# Editing a helical minibinder against an Oppiidae lysozyme

A tryptophan, with its broad aromatic face, marked one end of the binding site on the target, a lysozyme from Oppiidae mites. The binder was a 63-residue minibinder that met the site with two helices. All structures and binding outcomes here were predicted by computation, and none was measured in an assay.

Target sequence: MGAKIITLIALALMNMSICTGRSINGAGLELLKVSEGFVADFYHDQIGLKTIGYGHACKWQGCDGIHPPISKAEGTKILMKDLVQFEKCVERLVPAGLNDNQFSACVDFAFNMGCGAFGGSDILKQLRANNRVGAADAFLKYDEAGGRRIEGLTVRRRKDRELFLA

Starting binder: FKEELKALRKKEKKTMKELDELLKAKKKDEEAAEQIMIEQNRSARSFNQQFEKLDEAEEAAKQ

Co-folded model of the target and the binder:
């Protein structure tokens, strides 16, 4: 097989390399870590879910192979795996036009509020209308839980907006 | 699904009210307030995950 054929095959294989997945950037990851906090041992959250690390719930994601106490580095590896579904959610709903900060703010939102909540949000509506300022401001609408404004959510949505605009 | 959703919403309302009241009682203690806001975020995420799972189960039952 000639050198030209090997080069063409290599280019074809690289071009057939399907999406490697987009990841949250460092600023978004830090925002998320601060908002969720870190716990090195298993604990039960306010609703009784066995949890560890940066909000890793055993019921939904499993805890096989997790041996407390865990380090922050180990907690970060677990968190990065938990984030994949939300990164894919944002990519699916907004396939183009987000810079890394905007993408990461949306991933933090989807992680905290849910992919369904992002999909039905004014944030997404404004992104699809190419209204970036409107999308940034729309984060501020999503600071309620249990029928009331929750300060921890208000602070986080403000940080999401700041990241989105940075 | 409706009964499960109603029970979950009621538990969410109670939990978030209790955390809000605790935050107001501790607002001058910066460290305690920060920790309570972390627990607000964790609880909101936990409830939101449960709502998403309930919605997925309801959709699967329609198949």
């Amino acid at each position: 097989m000639g050198a030209k054929i090997i080069t063409l095959i290599a280019l074809a294989l690289m071009n057939m390399s399907i999406c490697t997945g987009r990841s949250i950037n460092g600023a978004g990851l830090e925002l998320l870590k601060v908002s969720e906090g870190f716990v090195a041992d298993f604990y039960h959250d306010q609703i009784g879910l066995k949890t560890i690390g940066y909000g890793h719930a055993c019921k939904w994601q499993g805890c096989d192979g997790i041996h407390p106490p865990i380090s922050k580095a180990e907690g970060t590896k677990i968190l990065m795996k938990d984030l994949v579904q939300f990164e894919k959610c944002v990519e699916r709903l907004v396939p183009a036009g987000l810079n890394d900060n905007q993408f990461s703010a949306c991933v933090d939102f989807a992680f905290n509020m849910g992919c369904g909540a992002f999909g039905g949000s004014d944030i997404l509506k404004q992104l699809r209308a190419n209204n970036r300022v409107g999308a940034a401001d729309a984060f501020l609408k999503y600071d309620e839980a249990g029928g009331r404004r929750i300060e921890g959510l208000t602070v986080r949505r403000r940080k999401d907006r700041e990241l989105f605009l940075a | 699904f409706k009964e499960e959703l109603k029970a979950l919403r009621k538990k969410e309302k109670k939990t978030m009210k209790e955390l809000d009241e605790l935050l107001k009682a501790k607002k001058k203690d910066e460290e305690a307030a920060e920790q309570i806001m972390i627990e607000q975020n964790r609880s909101a995420r936990s409830f939101n995950q449960q709502f998403e799972k309930l919605d997925e189960a309801e959709e699967a039952a329609k198949q």

Each round edited the working design, the best binder up to that point, and was compared with it.

## Round 1: E12Q, L23M, E52M

E12Q, L23M and E52M gave a much poorer predicted binder. On the binder's first helix, Gln12 still touched target Gly146 but lacked the glutamate's hydrogen bond to its backbone, while Met23 kept the contact with target Glu151. On the second helix, Met52 lost a faint contact around target Cys115. These modest changes did not clearly explain the drop.

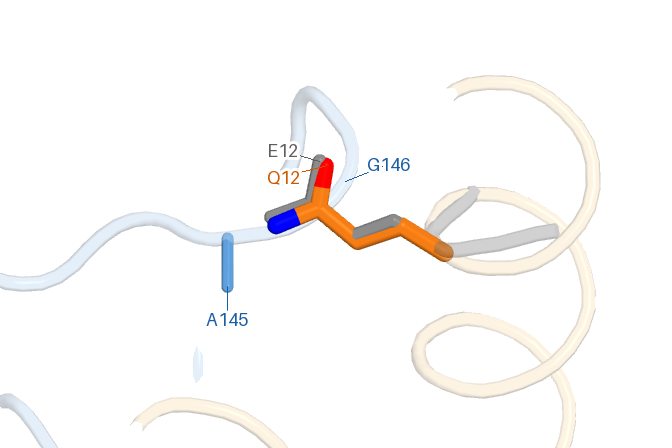
Binder edit E12Q near target Ala145 and Gly146, with the old side chain gray, the new one orange and target residues blue. Throughout, dashed lines are the polar contacts of just the one model drawn; the text counts only contacts that most of the models share.

## Round 2: K13S, R42L, Q49M

With K13S, R42L and Q49M, predicted binding was far weaker, and no reliable pose emerged. Binder Lys13 had rested on target Gly146, and binder Gln49 on target Trp60. Binder Arg42 had hydrogen-bonded to target Tyr43 and the Glu36 backbone. Leucine's side chain cannot make such bonds, so R42L was a plausible cause.

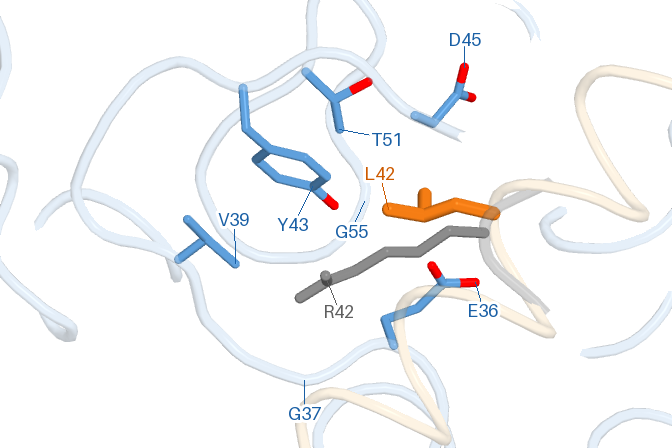
Binder edit R42L near target Glu36, Tyr43 and Asp45.

## Round 3: E39Q, S46D, E52D

E39Q, S46D and E52D were together predicted to be neutral. Binder Asp46 replaced a hydrogen bond to target Asp45 with a close approach of like charges. New hydrogen bonds, from binder Gln39 to target Gln46 and binder Asp52 to the target's Cys115 backbone, may have compensated. The working design stayed unchanged.

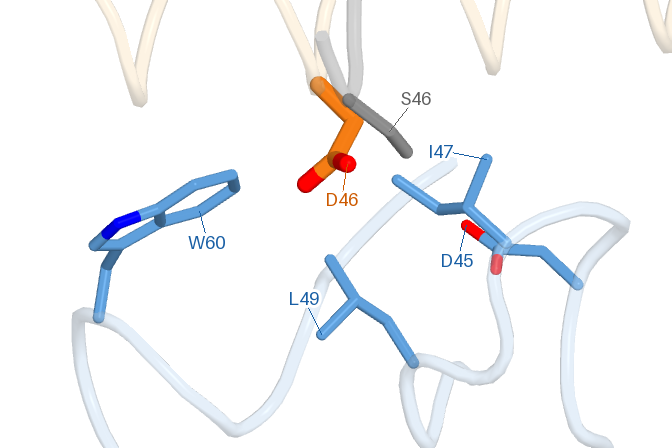
Binder edit S46D among target Asp45, Ile47, Leu49 and Trp60.

## Round 4: E12D, E39P, R42E

The combination of E12D, E39P and R42E was predicted to be strongly deleterious, leaving the binder's placement uncertain. E12D shortened the side chain that had reached target Gly146. Proline at position 39 could have distorted the second helix, and R42E put a negative charge where arginine had bonded to the backbone of target Glu36.

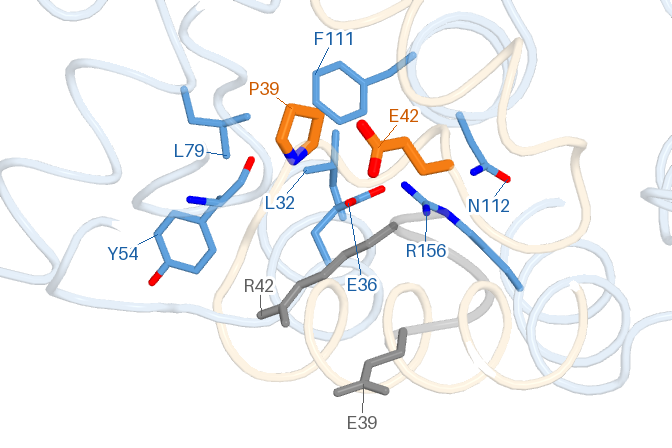
Binder edits R42E and E39P, overlaid on the earlier design's pose, with target residues including Glu36, Phe111 and Arg156.

## Round 5: D20E, N41D, E52N

D20E, N41D and E52N produced a far poorer predicted binder with no dependable pose. Binder Asp20 had formed a salt bridge with target Arg148, while Glu52 had been marginal. Binder Asn41 had hydrogen-bonded to target Arg156 and the Gly152 backbone. Aspartate has a similar shape, but its charge and missing amide donor may have suited that spot badly.

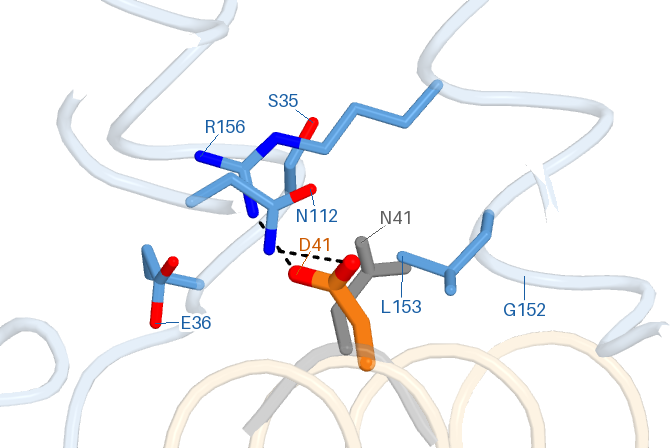
Binder edit N41D near target Glu36, Gly152 and Arg156.

## Round 6: S46N, E52D, K53M

After S46N, E52D and K53M, the design was expected to be a much weaker binder. Binder Asn46 kept the hydrogen bond to target Asp45 but leaned on Leu49 instead of Ile47. Binder Met53 still lay against target Trp60, and binder Asp52 only grazed the surface. Losing lysine's charge beside the aromatic ring might have mattered, but the contacts offered no clear explanation.

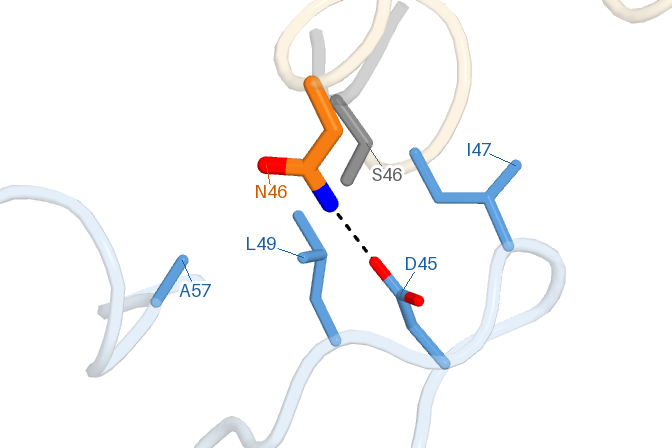
Binder edit S46N beside target Asp45, Ile47 and Leu49.

## Round 7: D20A, S43A, S46N

D20A, S43A and S46N yielded a better predicted binder. Binder Asn46 bonded to target Asp45 and touched both Ile47 and Leu49. Binder Ala20 gave up the salt bridge to target Arg148, and binder Ala43 remained at the fringe of target Gln46. Alanine favors helices, so the gain may have come partly from a steadier fold. All three edits entered the working design.

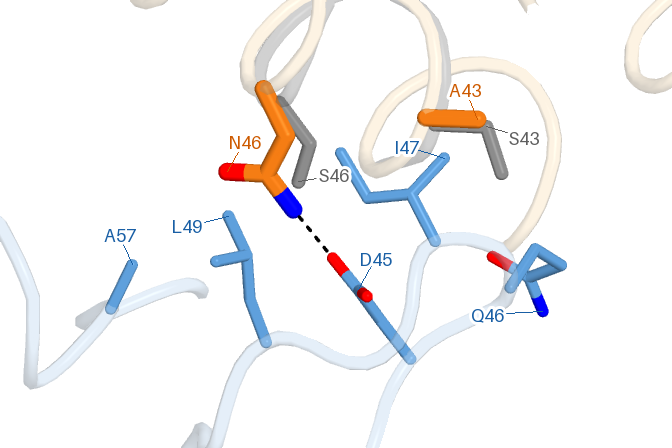
Binder edits S46N and S43A near target Asp45, Gln46, Ile47 and Leu49.

## Round 8: L23F, M37S, A44S

L23F, M37S and A44S left predicted binding about the same and were not kept. Binder Phe23 still met target Glu151, and binder Ser44 still met target Leu153. Binder Ser37 lost most of methionine's contact with target Glu151 and Gly152, suggesting that this contact was dispensable.

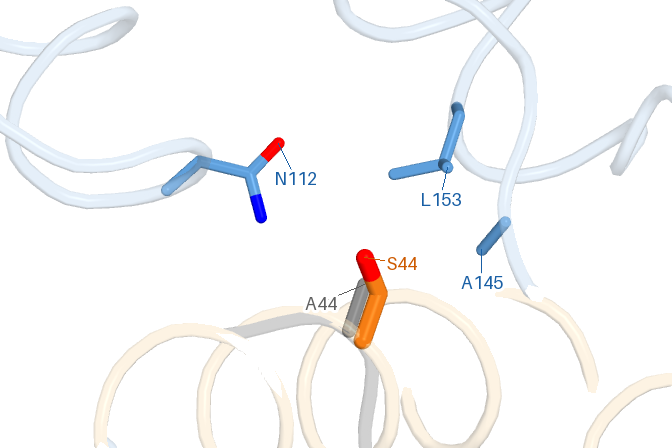
Binder edit A44S near target Asn112, Ala145 and Leu153.

## Round 9: L19I, A20G, E39I

Together, L19I, A20G and E39I were predicted to be highly deleterious. Binder Ile19 and Ile39 both touched target Gln46, but the hydrogen bond Glu39 had made to it in the working design was gone. Binder Gly20 had no lasting contact. Glycine and beta-branched isoleucine favor helices less than the residues they replaced, which may have contributed.

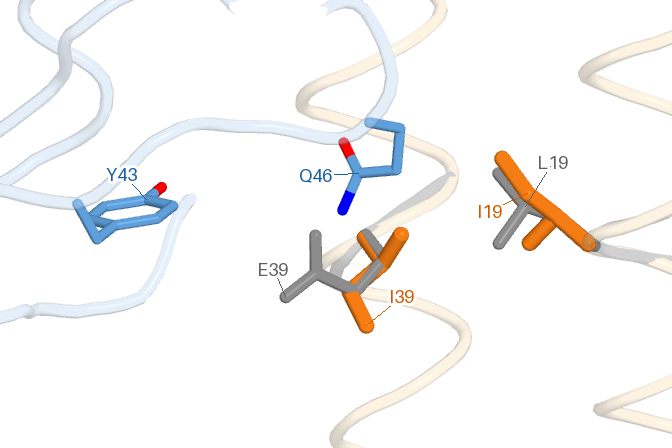
Binder edits E39I and L19I with target Tyr43 and Gln46.

## Round 10: M16W, Q40H, Q50W

For M16W, Q40H and Q50W, predicted binding was much weaker. Binder Trp16 lost methionine's contact with target Ile150, and binder His40 lost glutamine's hydrogen bond to the target's Gly152 backbone. Binder Trp50 stayed against target Trp60. Elsewhere, binder Glu12 and Ala44 came away from the target, suggesting that the bulky rings disturbed the fit.

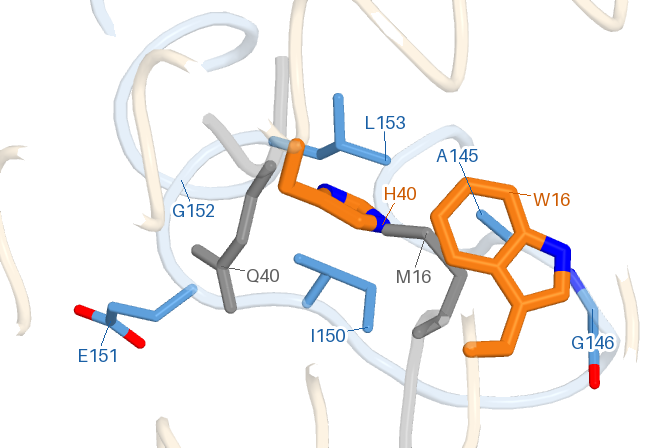
Binder edits M16W and Q40H near target Ala145, Gly146, Ile150 and Gly152.

## Round 11: I38K, N41L, N48Y

I38K, N41L and N48Y made a much poorer predicted binder that could not be placed reliably. Binder Ile38 had rested against target Glu36 and Gly37. The other edits removed amides that had bonded to the target, Asn41 at Gly152 and Arg156, and Asn48 at the Asn112 backbone. Leucine and tyrosine probably could not reproduce those bonds.

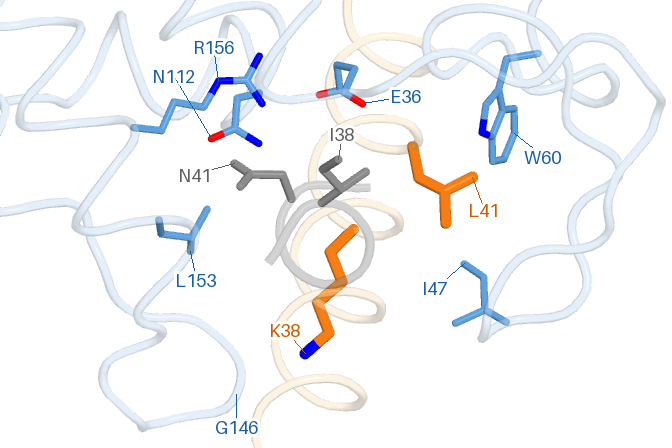
Binder edits N41L and I38K, overlaid on the earlier design's pose, with target residues including Glu36, Asn112 and Arg156.

## Round 12: I38V, N41P, E52K

The variant with I38V, N41P and E52K was expected to be a far weaker binder, and its pose was unresolved. I38V trimmed the side chain facing target Gly37. N41P removed the amide and risked kinking the helix. E52K replaced a glutamate that by then bonded to the backbone of target Cys115 and Gly116, a role lysine was unlikely to fill.

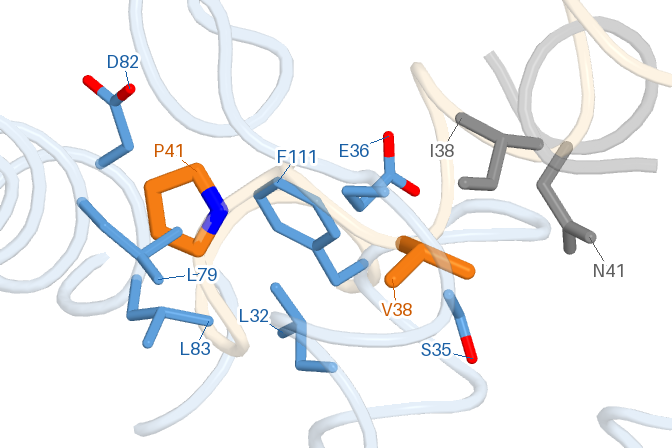
Binder edits N41P and I38V, overlaid on the earlier design's pose, with target residues including Ser35, Glu36 and Phe111.

## Round 13: E12Q, M37K, N46S

E12Q, M37K and N46S were predicted to be beneficial and were carried forward. Binder Lys37 kept the contacts with target Glu151 and Gly152, and its charge may have complemented the glutamate, although no salt bridge appeared. The restored binder Ser46 still bonded to target Asp45, and binder Ala43 settled against target Gln46. Binder Gln12 again lacked the bond to target Gly146, so that loss alone was unlikely to explain round 1.

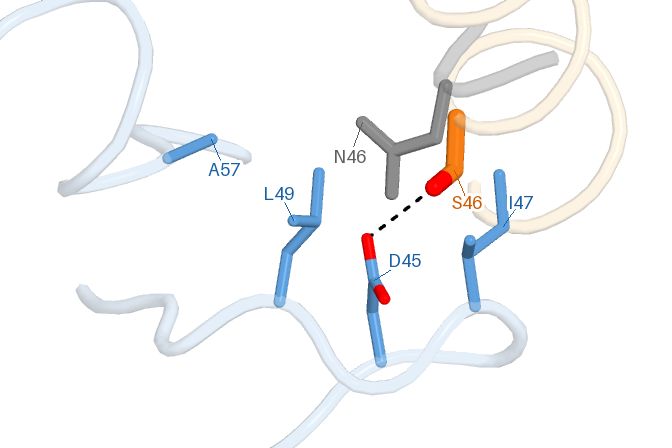
Binder edit N46S beside target Asp45, Ile47 and Leu49.

## Round 14: M16F, Q40E, Q49R

With M16F, Q40E and Q49R, predicted binding was essentially unchanged. Binder Phe16 preserved the packing against target Ala145 and Ile150, and binder Glu40 preserved the bond to the target's Gly152 backbone. Binder Arg49 stayed on target Trp60 and added a salt bridge to Asp45, without net benefit. The edits were not retained.

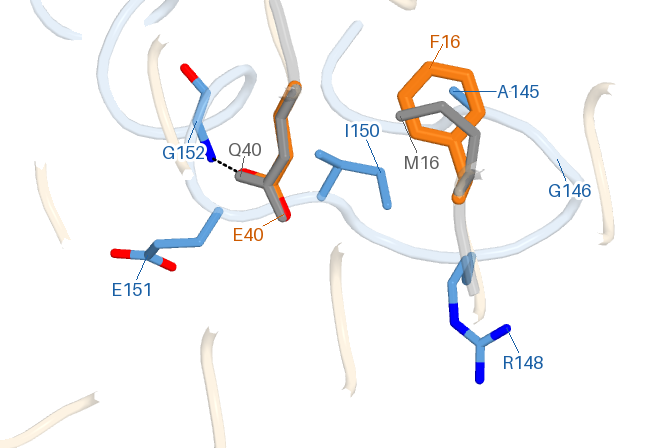
Binder edits M16F and Q40E near target Ala145, Ile150 and Gly152.

## Round 15: E39D, N41R, A43K

E39D, N41R and A43K were predicted to be severely deleterious, and no trustworthy pose remained. Binder Glu39 had only brushed target Gln46, while Ala43 had sat against it, perhaps leaving little room for lysine. N41R put a long, positive side chain where asparagine had bonded to target Arg156, inviting crowding and repulsion.

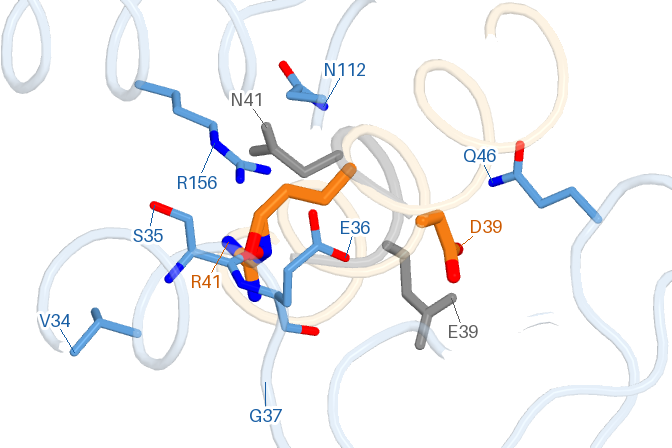
Binder edits N41R and E39D near target Glu36, Gln46 and Arg156.

## Round 16: R42N, N48F, Q50R

R42N, N48F and Q50R resulted in much weaker predicted binding. Binder Asn42 bonded to target Tyr43 instead of the Glu36 backbone. Binder Phe48 packed against target Met113 and Ala145 but lost the Asn112 backbone bond. Binder Arg50 gained contact with target Trp60 while approaching the like-charged Lys59. The added packing apparently could not offset these changes.

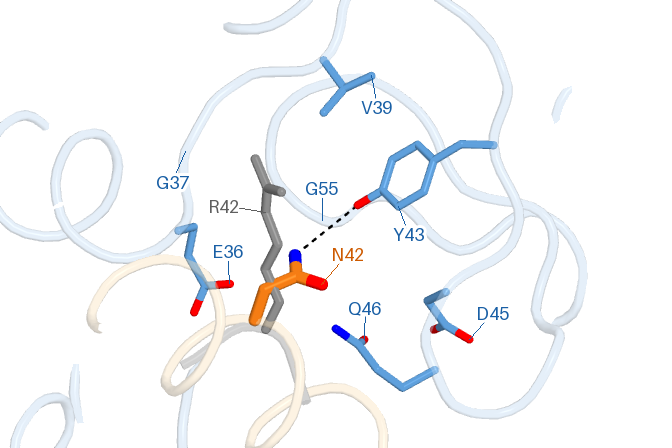
Binder edit R42N near target Glu36, Tyr43 and Asp45.

## The final design

The best design came from round 13. It was a far better predicted binder than the start, with a confidently modelled interface, and its net edits were E12Q, D20A, M37K and S43A.

Final binder: FKEELKALRKKQKKTMKELAELLKAKKKDEEAAEQIKIEQNRAARSFNQQFEKLDEAEEAAKQ

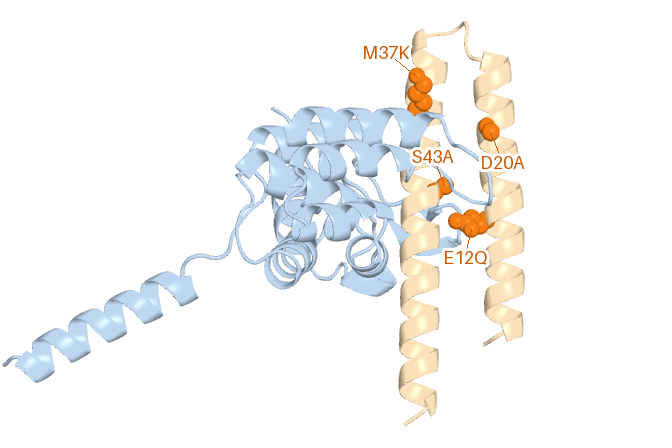
The final complex, with the target pale blue, the binder pale orange and side chains that differ from the start as orange spheres.

## What this target wanted

The predictions favored a polar core on the binder's second helix, bonded largely to the target's backbone. Binder Asn41 engaged target Gly152 and Arg156, Arg42 reached target Glu36, and Asn48 reached target Asn112. Every variant replacing one of these was a much poorer predicted binder, though each carried other edits too. Binder Arg45, never edited, bonded to the backbone of target Gly55 and Phe111.

Around that core, the predictions favored glutamine or glutamate at binder position 40 for target Gly152, and serine or asparagine at 46 for target Asp45. Methionine or phenylalanine at 16 covered target Ile150, while binder Phe47 covered target Ile47, and binder Gln49 and Lys53 lay against target Trp60. Alanine at binder positions 20 and 43 and lysine at 37 belonged to beneficial combinations, although none was tested alone.

The predictions argued against proline or glycine within the helices, bulky rings that displaced hydrogen bonds, and a positive charge facing target Arg156 or Lys59.